Designing a nanobody against a Flavobacteriaceae GIN domain

How does a protein take hold of a surface made largely of beta strands? Exposed backbone groups need hydrogen-bond partners at the right distance and angle, while a mixture of greasy, aromatic and acidic side chains has to be accommodated beside them. That is the problem posed by our target, a putative auto-transporter adhesin head GIN domain-containing protein from Flavobacteriaceae.

The target sequence, which may be one domain of that protein: MDELTVAIYGSSYLEIAEGTINRQVFRAYGESEVNTLGMNAGETKITAYGESNFRVNVSDRLKVTCYGETNVSYTGDPEVDKGIIIGEARIRKIG

The starting binder, a nanobody of 124 residues: QVQLQESGGGLEQAGDSLRLSCAASGLTFSTYAMGWFRQAPGKEREFVAYISSSGSSTYYTNSVKGRFTISRDNAKNTVYLQMNSLKPEDTAVYYCARDRSVGVIDPYGDYDYWGQGTQVTVSS

The predicted pose of the binder on its target:
């Protein structure tokens, strides 16, 4: 699979336990918890509106656009790019 | 003819457990993601849980997280919803649906087939 697009609404929880993909795209609206450490992604793009927490595994590129307060914890060694940040984005490597 | 049939609904007390099943017939099941929805009287249908075709990805509304578990058995063309720690607020008709989208996880996306529903009633 080349690309996965995920829409996340309201107060919700998404988990991806395993997989490999070239590119994944998250659009989060509201207060969401996302754990996709089990997905081996080349690129990950996050656009978050509201207060969300992401745990992702990314090898090549991680891009974060944020309107609100977003925490992104990642594994791997990607190039980290910040898009538009209105509010606060906390982006941290965790292993 | 594609059909989805829910079963396992019933009358329960708060704190009880119940397992819903949704069996598919006349359709390809194993390559499609599946969702559970519910509709309480006088309310709009709401998303409950979602599982990818392989079972590797799950998505829950927060009100059921930690209490409900979605799973599937592709050999039996069946998706399940294990409902633990039931609350009166869980009272609804529960529907399963097949997501025809490819490469997209969107709980309000493109569901092409829906079951007829099974009633779950939880008394306090």
């Amino acid at each position: 699979m080349d690309e996965l697009t995920v829409a996340i609404y309201g107060s919700s929880y998404l988990e991806i336990a395993e997989g490999t993909i070239n590119r994944q795209v998250f659009r989060a609206y509201g207060e969401s918890e996302v754990n996709t450490l089990g997905m081996n992604a080349g690129e990950t793009k996050i656009t978050a509106y509201g207060e969300s927490n992401f745990r992702v595994n990314v090898s090549d590129r991680l891009k974060v656009t944020c309107y609100g307060e977003t925490n992104v914890s990642y594994t791997g060694d990607p190039e980290v790019d910040k898009g538009i940040i209105i509010g606060e984005a906390r982006i941290r490597k965790i292993g | 003819q594609v059909q989805l049939q829910e079963s396992g609904g019933g009358l329960e007390q708060a704190g009880d457990s119940l397992r819903l099943s949704c069996a598919a017939s006349g359709l390809t099941f194993s390559t499609y993601a599946m969702g559970w929805f519910r509709q309480a009287p006088g309310k709009e249908r709401e998303f409950v849980a979602y599982i990818s075709s392989s079972g590797s990805s799950t998505y829950y509304t927060n009100s059921v997280k930690g209490r409900f578990t979605i799973s599937r058995d592709n050999a039996k063309n069946t998706v399940y919803l294990q409902m633990n720690s039931l609350k009166p607020e869980d009272t609804a008709v529960y529907y399963c649906a097949r997501d025809r989208s490819v490469g997209v996880i969107d709980p309000y996306g493109d569901y092409d087939y829906w079951g007829q529903g099974t009633q779950v009633t939880v008394s306090s």

Every structure and every effect on binding described here comes from computational prediction, and none from a laboratory experiment. Residues are numbered sequentially along each chain, without an antibody numbering scheme.

At the start, the binder's CDR2 loop and the framework after it run along the target from Ser11 to Glu18, pairing backbone with backbone. Its CDR3 loop lies along the target from Leu4 to Tyr9. Each candidate makes one or more swaps in the best binder so far, which we call the parent sequence, and is judged against it.

1. Under Asp106→Tyr, predicted binding to the target is far worse. In the parent sequence, this CDR3 aspartate rests against target Ala7 and Tyr9 and hydrogen-bonds to that tyrosine. The candidate cannot be placed reliably on the target, so we have no new contacts to inspect. A bulky ring may fit poorly among these particular neighbours. We keep the aspartate.

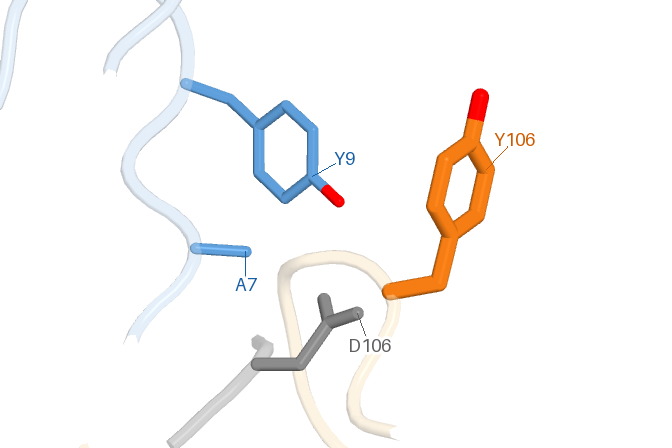
Asp106→Tyr laid onto the parent's pose, with the old side chain in gray, the new one in orange, and target Ala7 and Tyr9 in blue. Only one of the repeated predictions is pictured each time, with dashes for its possible hydrogen bonds; some don't hold up in repeat predictions, and the text doesn't count them.

2. In the Tyr108→Gly variant, the modelled interaction with the target is greatly weakened. Binder Tyr108, also in CDR3, leans on target Tyr9, and with glycine no convincing complex emerges. Glycine removes the side chain and frees the backbone, and either effect could be responsible. The swap is dropped.

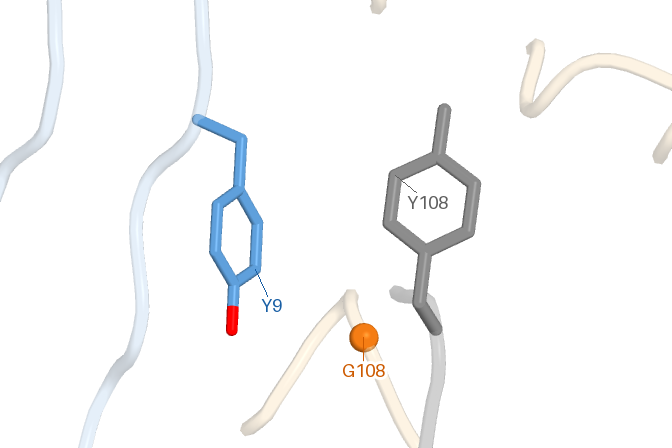
Tyr108→Gly laid onto the parent's pose, beside target Tyr9.

3. With Ser57→His and Thr58→Asp, the binder is expected to bind much less tightly. In the parent's CDR2, Ser57 touches target Ile16, and Thr58 makes a backbone hydrogen bond with target Glu15. The candidate's placement is uncertain. An aspartate beside that glutamate could be repelled, but we cannot separate its effect from the histidine's. Neither swap is kept.

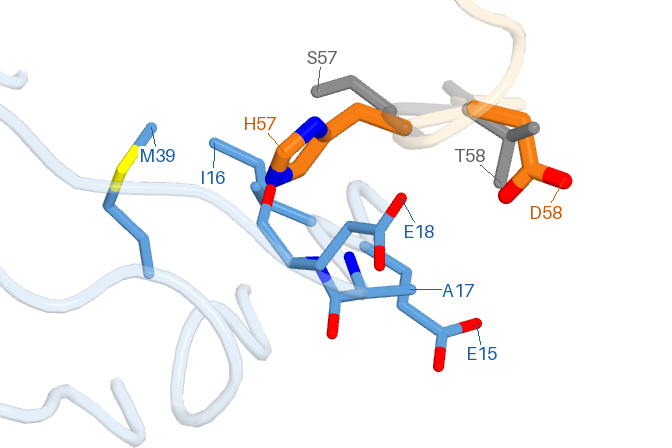
Ser57→His and Thr58→Asp laid onto the parent's pose, near target Glu15, Ile16, Ala17, Glu18 and Met39.

4. For Asp106→Leu, predicted affinity goes sharply down. Leucine branches much as aspartate does, but it has no charge and its side chain cannot hydrogen-bond to target Tyr9. No trustworthy pose results, which suggests that simply offering a greasy group to target Ala7 and Tyr9 is not enough here. The parent sequence stands.

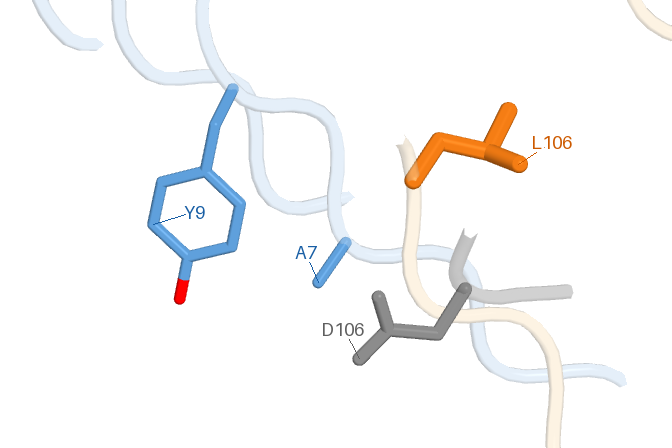
Asp106→Leu beside target Ala7 and Tyr9.

5. Thr58→Phe is favorable for predicted binding. The backbone hydrogen bond to target Glu15 survives, and farther along, binder Asn62 gains a hydrogen bond to target Ser11. The ring itself shows no new contact, so the explanation is incomplete. Phenylalanine is comfortable in strands and may help this stretch settle against the target. Phe58 enters the parent sequence.

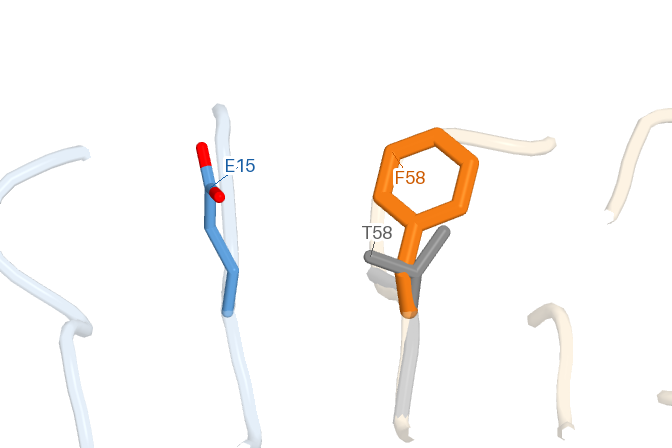
Thr58→Phe beside target Glu15.

6. Asp106→Asn weakens computed binding to the target. Asparagine keeps nearly the same shape but loses the charge. It still touches target Ala7, yet gives up both the packing and the hydrogen bond with target Tyr9, while binder Phe58 comes to rest on target Glu15. One possible reading is that the carboxylate suits this arrangement of CDR3 better than a neutral amide does. Asp106 stays.

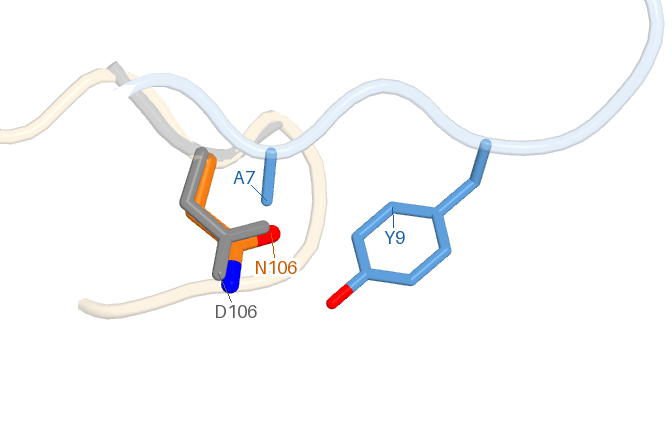
Asp106→Asn beside target Ala7 and Tyr9.

7. Under Val104→Gln, predicted binding is essentially unaffected. Both side chains only graze target Leu4 and Thr5, which may explain the tolerance at this CDR3 position. Notice, though, that binder Tyr59 loses its hydrogen bond to target Ser12, and binder Asp106 loses its bond and packing with target Tyr9. Those contacts can apparently go at little cost, so their loss alone is a doubtful explanation for the earlier results at position 106. We stay with valine.

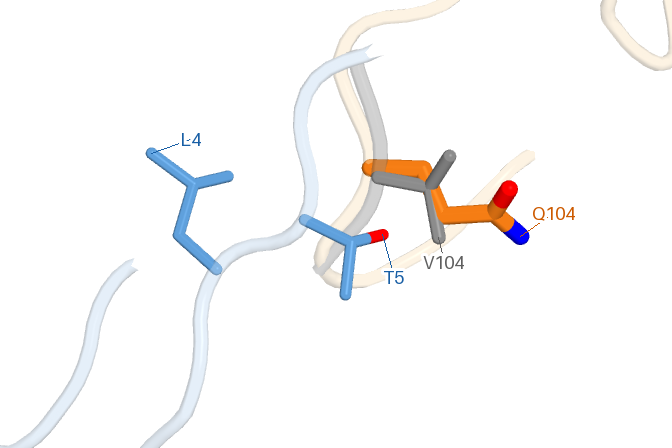
Val104→Gln beside target Leu4 and Thr5.

8. In the variant with Ser56→Leu and Phe58→Gly, the predicted interaction is much weaker. Both parent residues pair with the target's backbone, Ser56 at Ala17 and Phe58 at Glu15, and the serine also touches target Glu18. The candidate finds no dependable docking position. Glycine may loosen the strand, and leucine may be a poor neighbour for an acid, but the two effects are entangled. Both swaps are discarded.

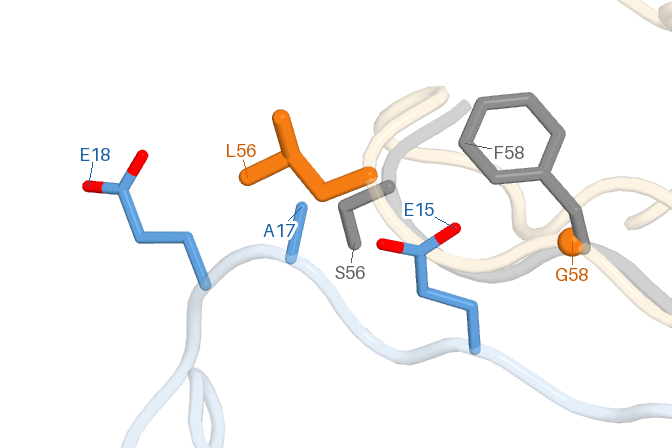
Ser56→Leu and Phe58→Gly near target Glu15, Ala17 and Glu18.

9. With Tyr59→Phe, the binder is expected to bind far less tightly. This CDR2 tyrosine lies against target Ile8, Ser12 and Leu14, and hydrogen-bonds to target Ser12 and the backbone of target Tyr9. Phenylalanine lacks only the hydroxyl, yet the complex becomes uncertain. Since candidate 7 tolerates losing the Ser12 bond, the likelier problem is leaving the target's Tyr9 backbone without its partner. The parent sequence is unchanged.

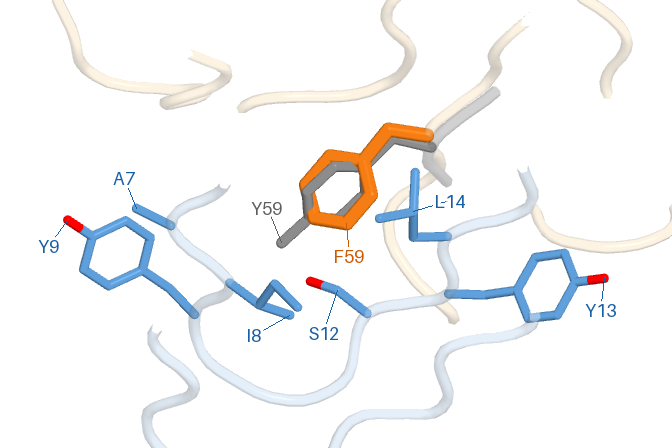
Tyr59→Phe among target Ala7, Ile8, Tyr9, Ser12, Tyr13 and Leu14.

10. For Ser56→Lys with Ser57→Ala, predicted affinity goes up. Lys56 preserves the backbone bond to target Ala17 and the contact with target Glu18, and adds a salt bridge to that glutamate. Ala57 sits against target Ile16 as serine does, but offers it a wholly nonpolar side chain. Charge pairing is an attractive explanation, although neither swap is tested alone. Both are carried forward.

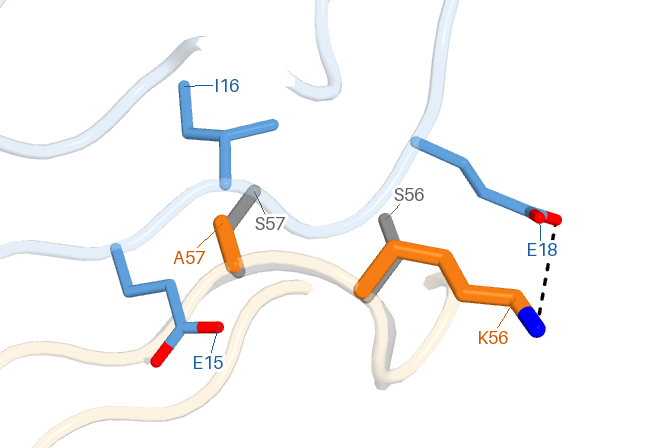
Ser56→Lys and Ser57→Ala near target Glu15, Ile16 and Glu18.

11. Asp106→Tyr, made in this updated parent sequence, is strongly unfavorable for predicted binding. This time we can inspect a pose, in which the ring touches target Ala7 and Tyr9 without the aspartate's hydrogen bond. Binder Pro107 loses contact with target Tyr9, and binder Tyr59 gains contact with target Tyr13. These shifts suggest that fitting the ring disturbs its surroundings, which already include binder Tyr59 and Tyr108. The swap is set aside.

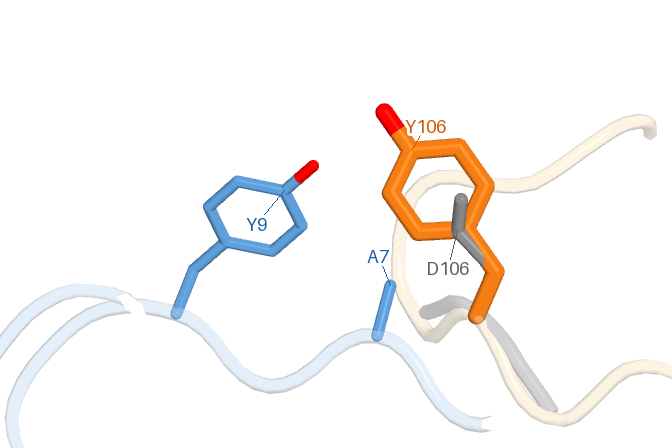
Asp106→Tyr beside target Ala7 and Tyr9.

12. Ala57→Tyr weakens modelled binding to the target. Where alanine touches just target Ile16, tyrosine also reaches target Leu4, Val6 and Met39 and hydrogen-bonds to target Gln24. Binder Phe58 gains contact with target Glu15 as well. However, binder Lys56 trades its salt bridge with target Glu18 for contact with target Ala17 and Met39, and binder Tyr59 loses its bond to the target's Tyr9 backbone. The extra packing seems not to repay these polar losses, and we keep alanine.

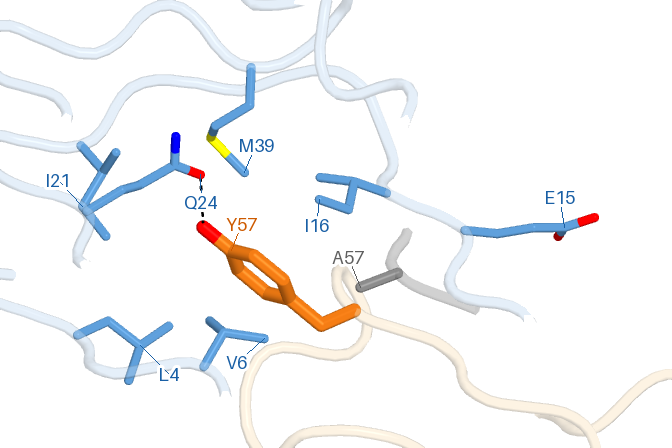
Ala57→Tyr among target Leu4, Val6, Glu15, Ile16, Ile21, Gln24 and Met39.

13. Under Ile105→Leu, computed binding is far worse. Either isomer at this CDR3 position nestles against target Leu4 and Val6 and pairs with the backbone of target Thr5 and Ala7, so the local contacts do not explain the result. Elsewhere, binder Tyr59 moves its hydrogen bond from the backbone of target Tyr9 to that of Ala7, and stops packing against target Ser12. Isoleucine branches close to the backbone and favors extended strands, which may help hold the alignment. Ile105 remains.

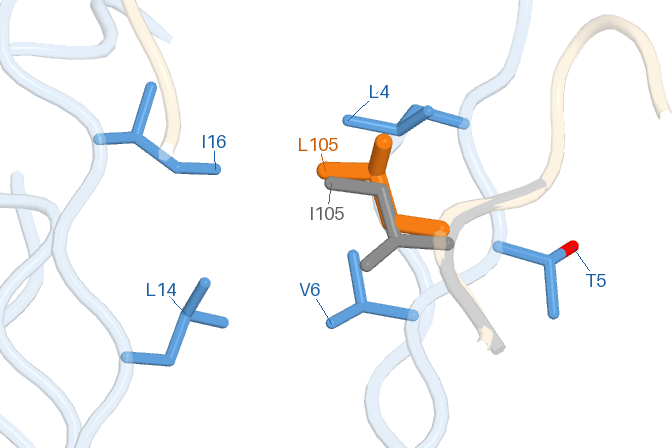
Ile105→Leu among target Leu4, Thr5, Val6, Leu14 and Ile16.

14. In the variant with Phe58→Thr and Asp106→Glu, the predicted interaction is greatly weakened. The first swap reverses an earlier gain beside target Glu15. The second keeps the negative charge near target Ala7 and Tyr9 but extends it by a carbon. With two changes and no credible pose, we cannot apportion the loss. Neither is adopted.

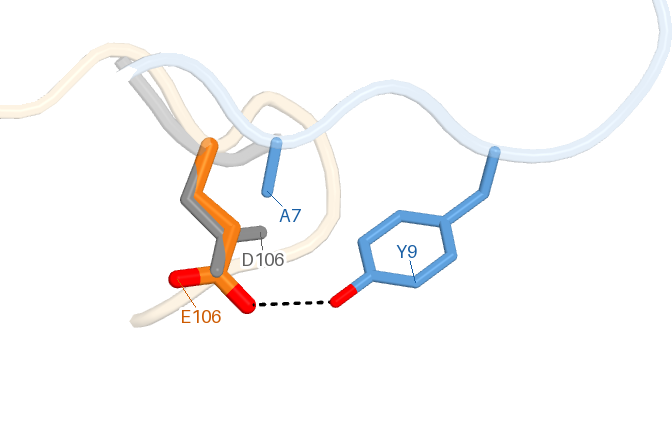
Asp106→Glu beside target Ala7 and Tyr9.

15. With Tyr59→Ser and Tyr108→Gln, the binder is expected to bind more tightly. Ser59 still touches target Leu14, gives up the tyrosine's other contacts, and hydrogen-bonds to the backbone of target Tyr13. Gln108 stays against target Tyr9 and now bonds to its backbone, apparently taking over the job of binder Tyr59. That handover could explain why the tyrosine is dispensable here but not in candidate 9, though neither swap is isolated. The neighbours adjust too: binder Phe58, Val104 and Ile105 gain packing with target Glu15, Thr5 and Ile16, respectively. Binder Gly103 loses its backbone bond to target Thr5, and binder Asp106 lets go of target Tyr9. Both swaps join the parent sequence.

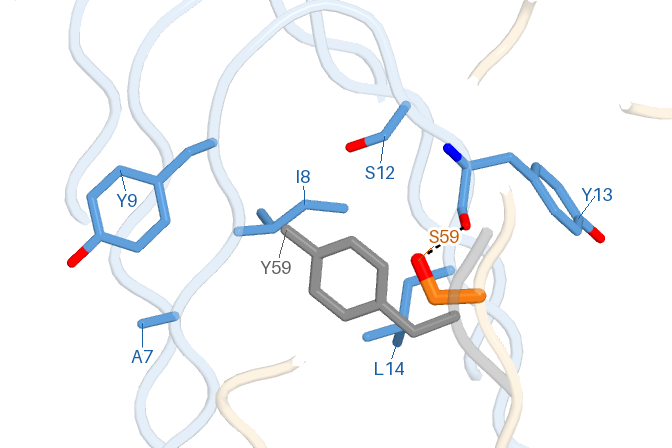
Tyr59→Ser among target Ala7, Ile8, Tyr9, Ser12, Tyr13 and Leu14.

16. For Asp106→Tyr in this parent sequence, predicted affinity goes up. The aspartate here touches only target Ala7, and tyrosine keeps that contact while adding target Tyr9. Compare candidates 1 and 11, where the same swap fares very badly with binder Tyr59 and Tyr108 still present. Replacing those rings has plausibly made room for a new one, and the aspartate no longer has a hydrogen bond with the target to surrender. Tyr106 is kept.

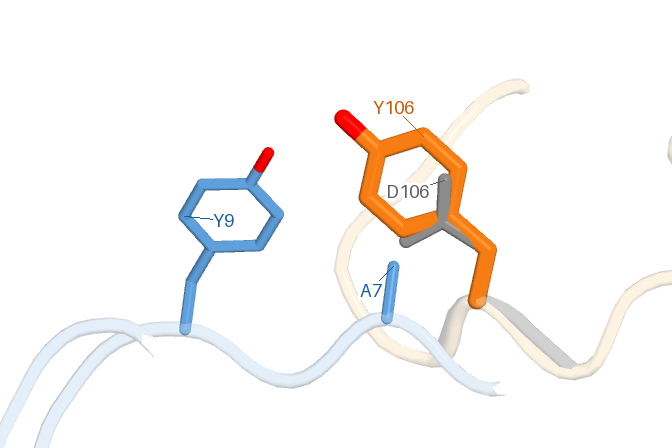
Asp106→Tyr beside target Ala7 and Tyr9.

Candidate 16 is the best design overall. It carries Ser56→Lys, Ser57→Ala, Thr58→Phe, Tyr59→Ser, Asp106→Tyr and Tyr108→Gln. Its predicted binding is far better than that of the starting nanobody, and its interface is modelled with confidence.

The final sequence: QVQLQESGGGLEQAGDSLRLSCAASGLTFSTYAMGWFRQAPGKEREFVAYISSSGKAFSYTNSVKGRFTISRDNAKNTVYLQMNSLKPEDTAVYYCARDRSVGVIYPQGDYDYWGQGTQVTVSS

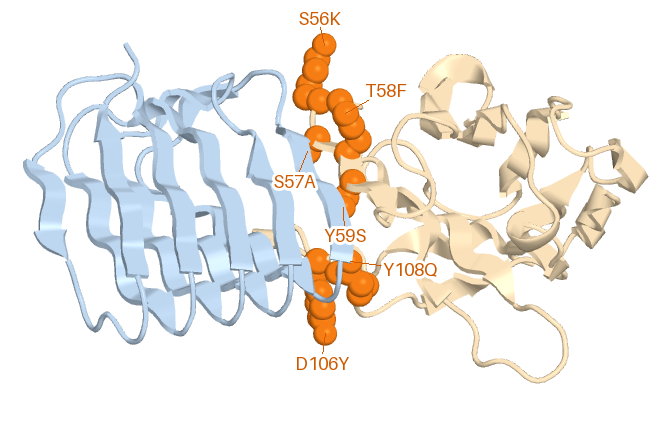
The whole final complex, with the target in pale blue, the binder in pale orange, and side chains that differ from the start as orange spheres.

So what does this target want from a binder? The predictions favor a foundation of backbone pairing, with binder positions 56, 58, 60 and 62 meeting target Ala17, Glu15, Tyr13 and Ser11, and binder position 105 meeting target Thr5 and Ala7. The binder's framework residues Tyr60, Asn62 and Lys65 all touch the target, although no swap tests them.

In CDR2, the predictions favor lysine at 56 facing target Glu18, together with a small residue at 57 against target Ile16, and phenylalanine at 58. In CDR3, they favor isoleucine at 105 against target Leu4, Val6 and Ile16, while position 104 tolerates glutamine as well as valine. Around target Tyr9 they favor a combination: a small polar serine at binder position 59, a glutamine at 108 that reaches the target's backbone, and, with those in place, tyrosine at 106.

The choices they discourage in the binder are leucine at 105, a bulky ring at 57, glycine at 108, and replacing Asp106 while Tyr59 and Tyr108 remain. Glycine or aspartate at 58 is also suspect, though each appears only in a double swap. Finally, they suggest that a binder should avoid taking away the hydrogen-bond partner of the target's Tyr9 backbone unless it supplies another.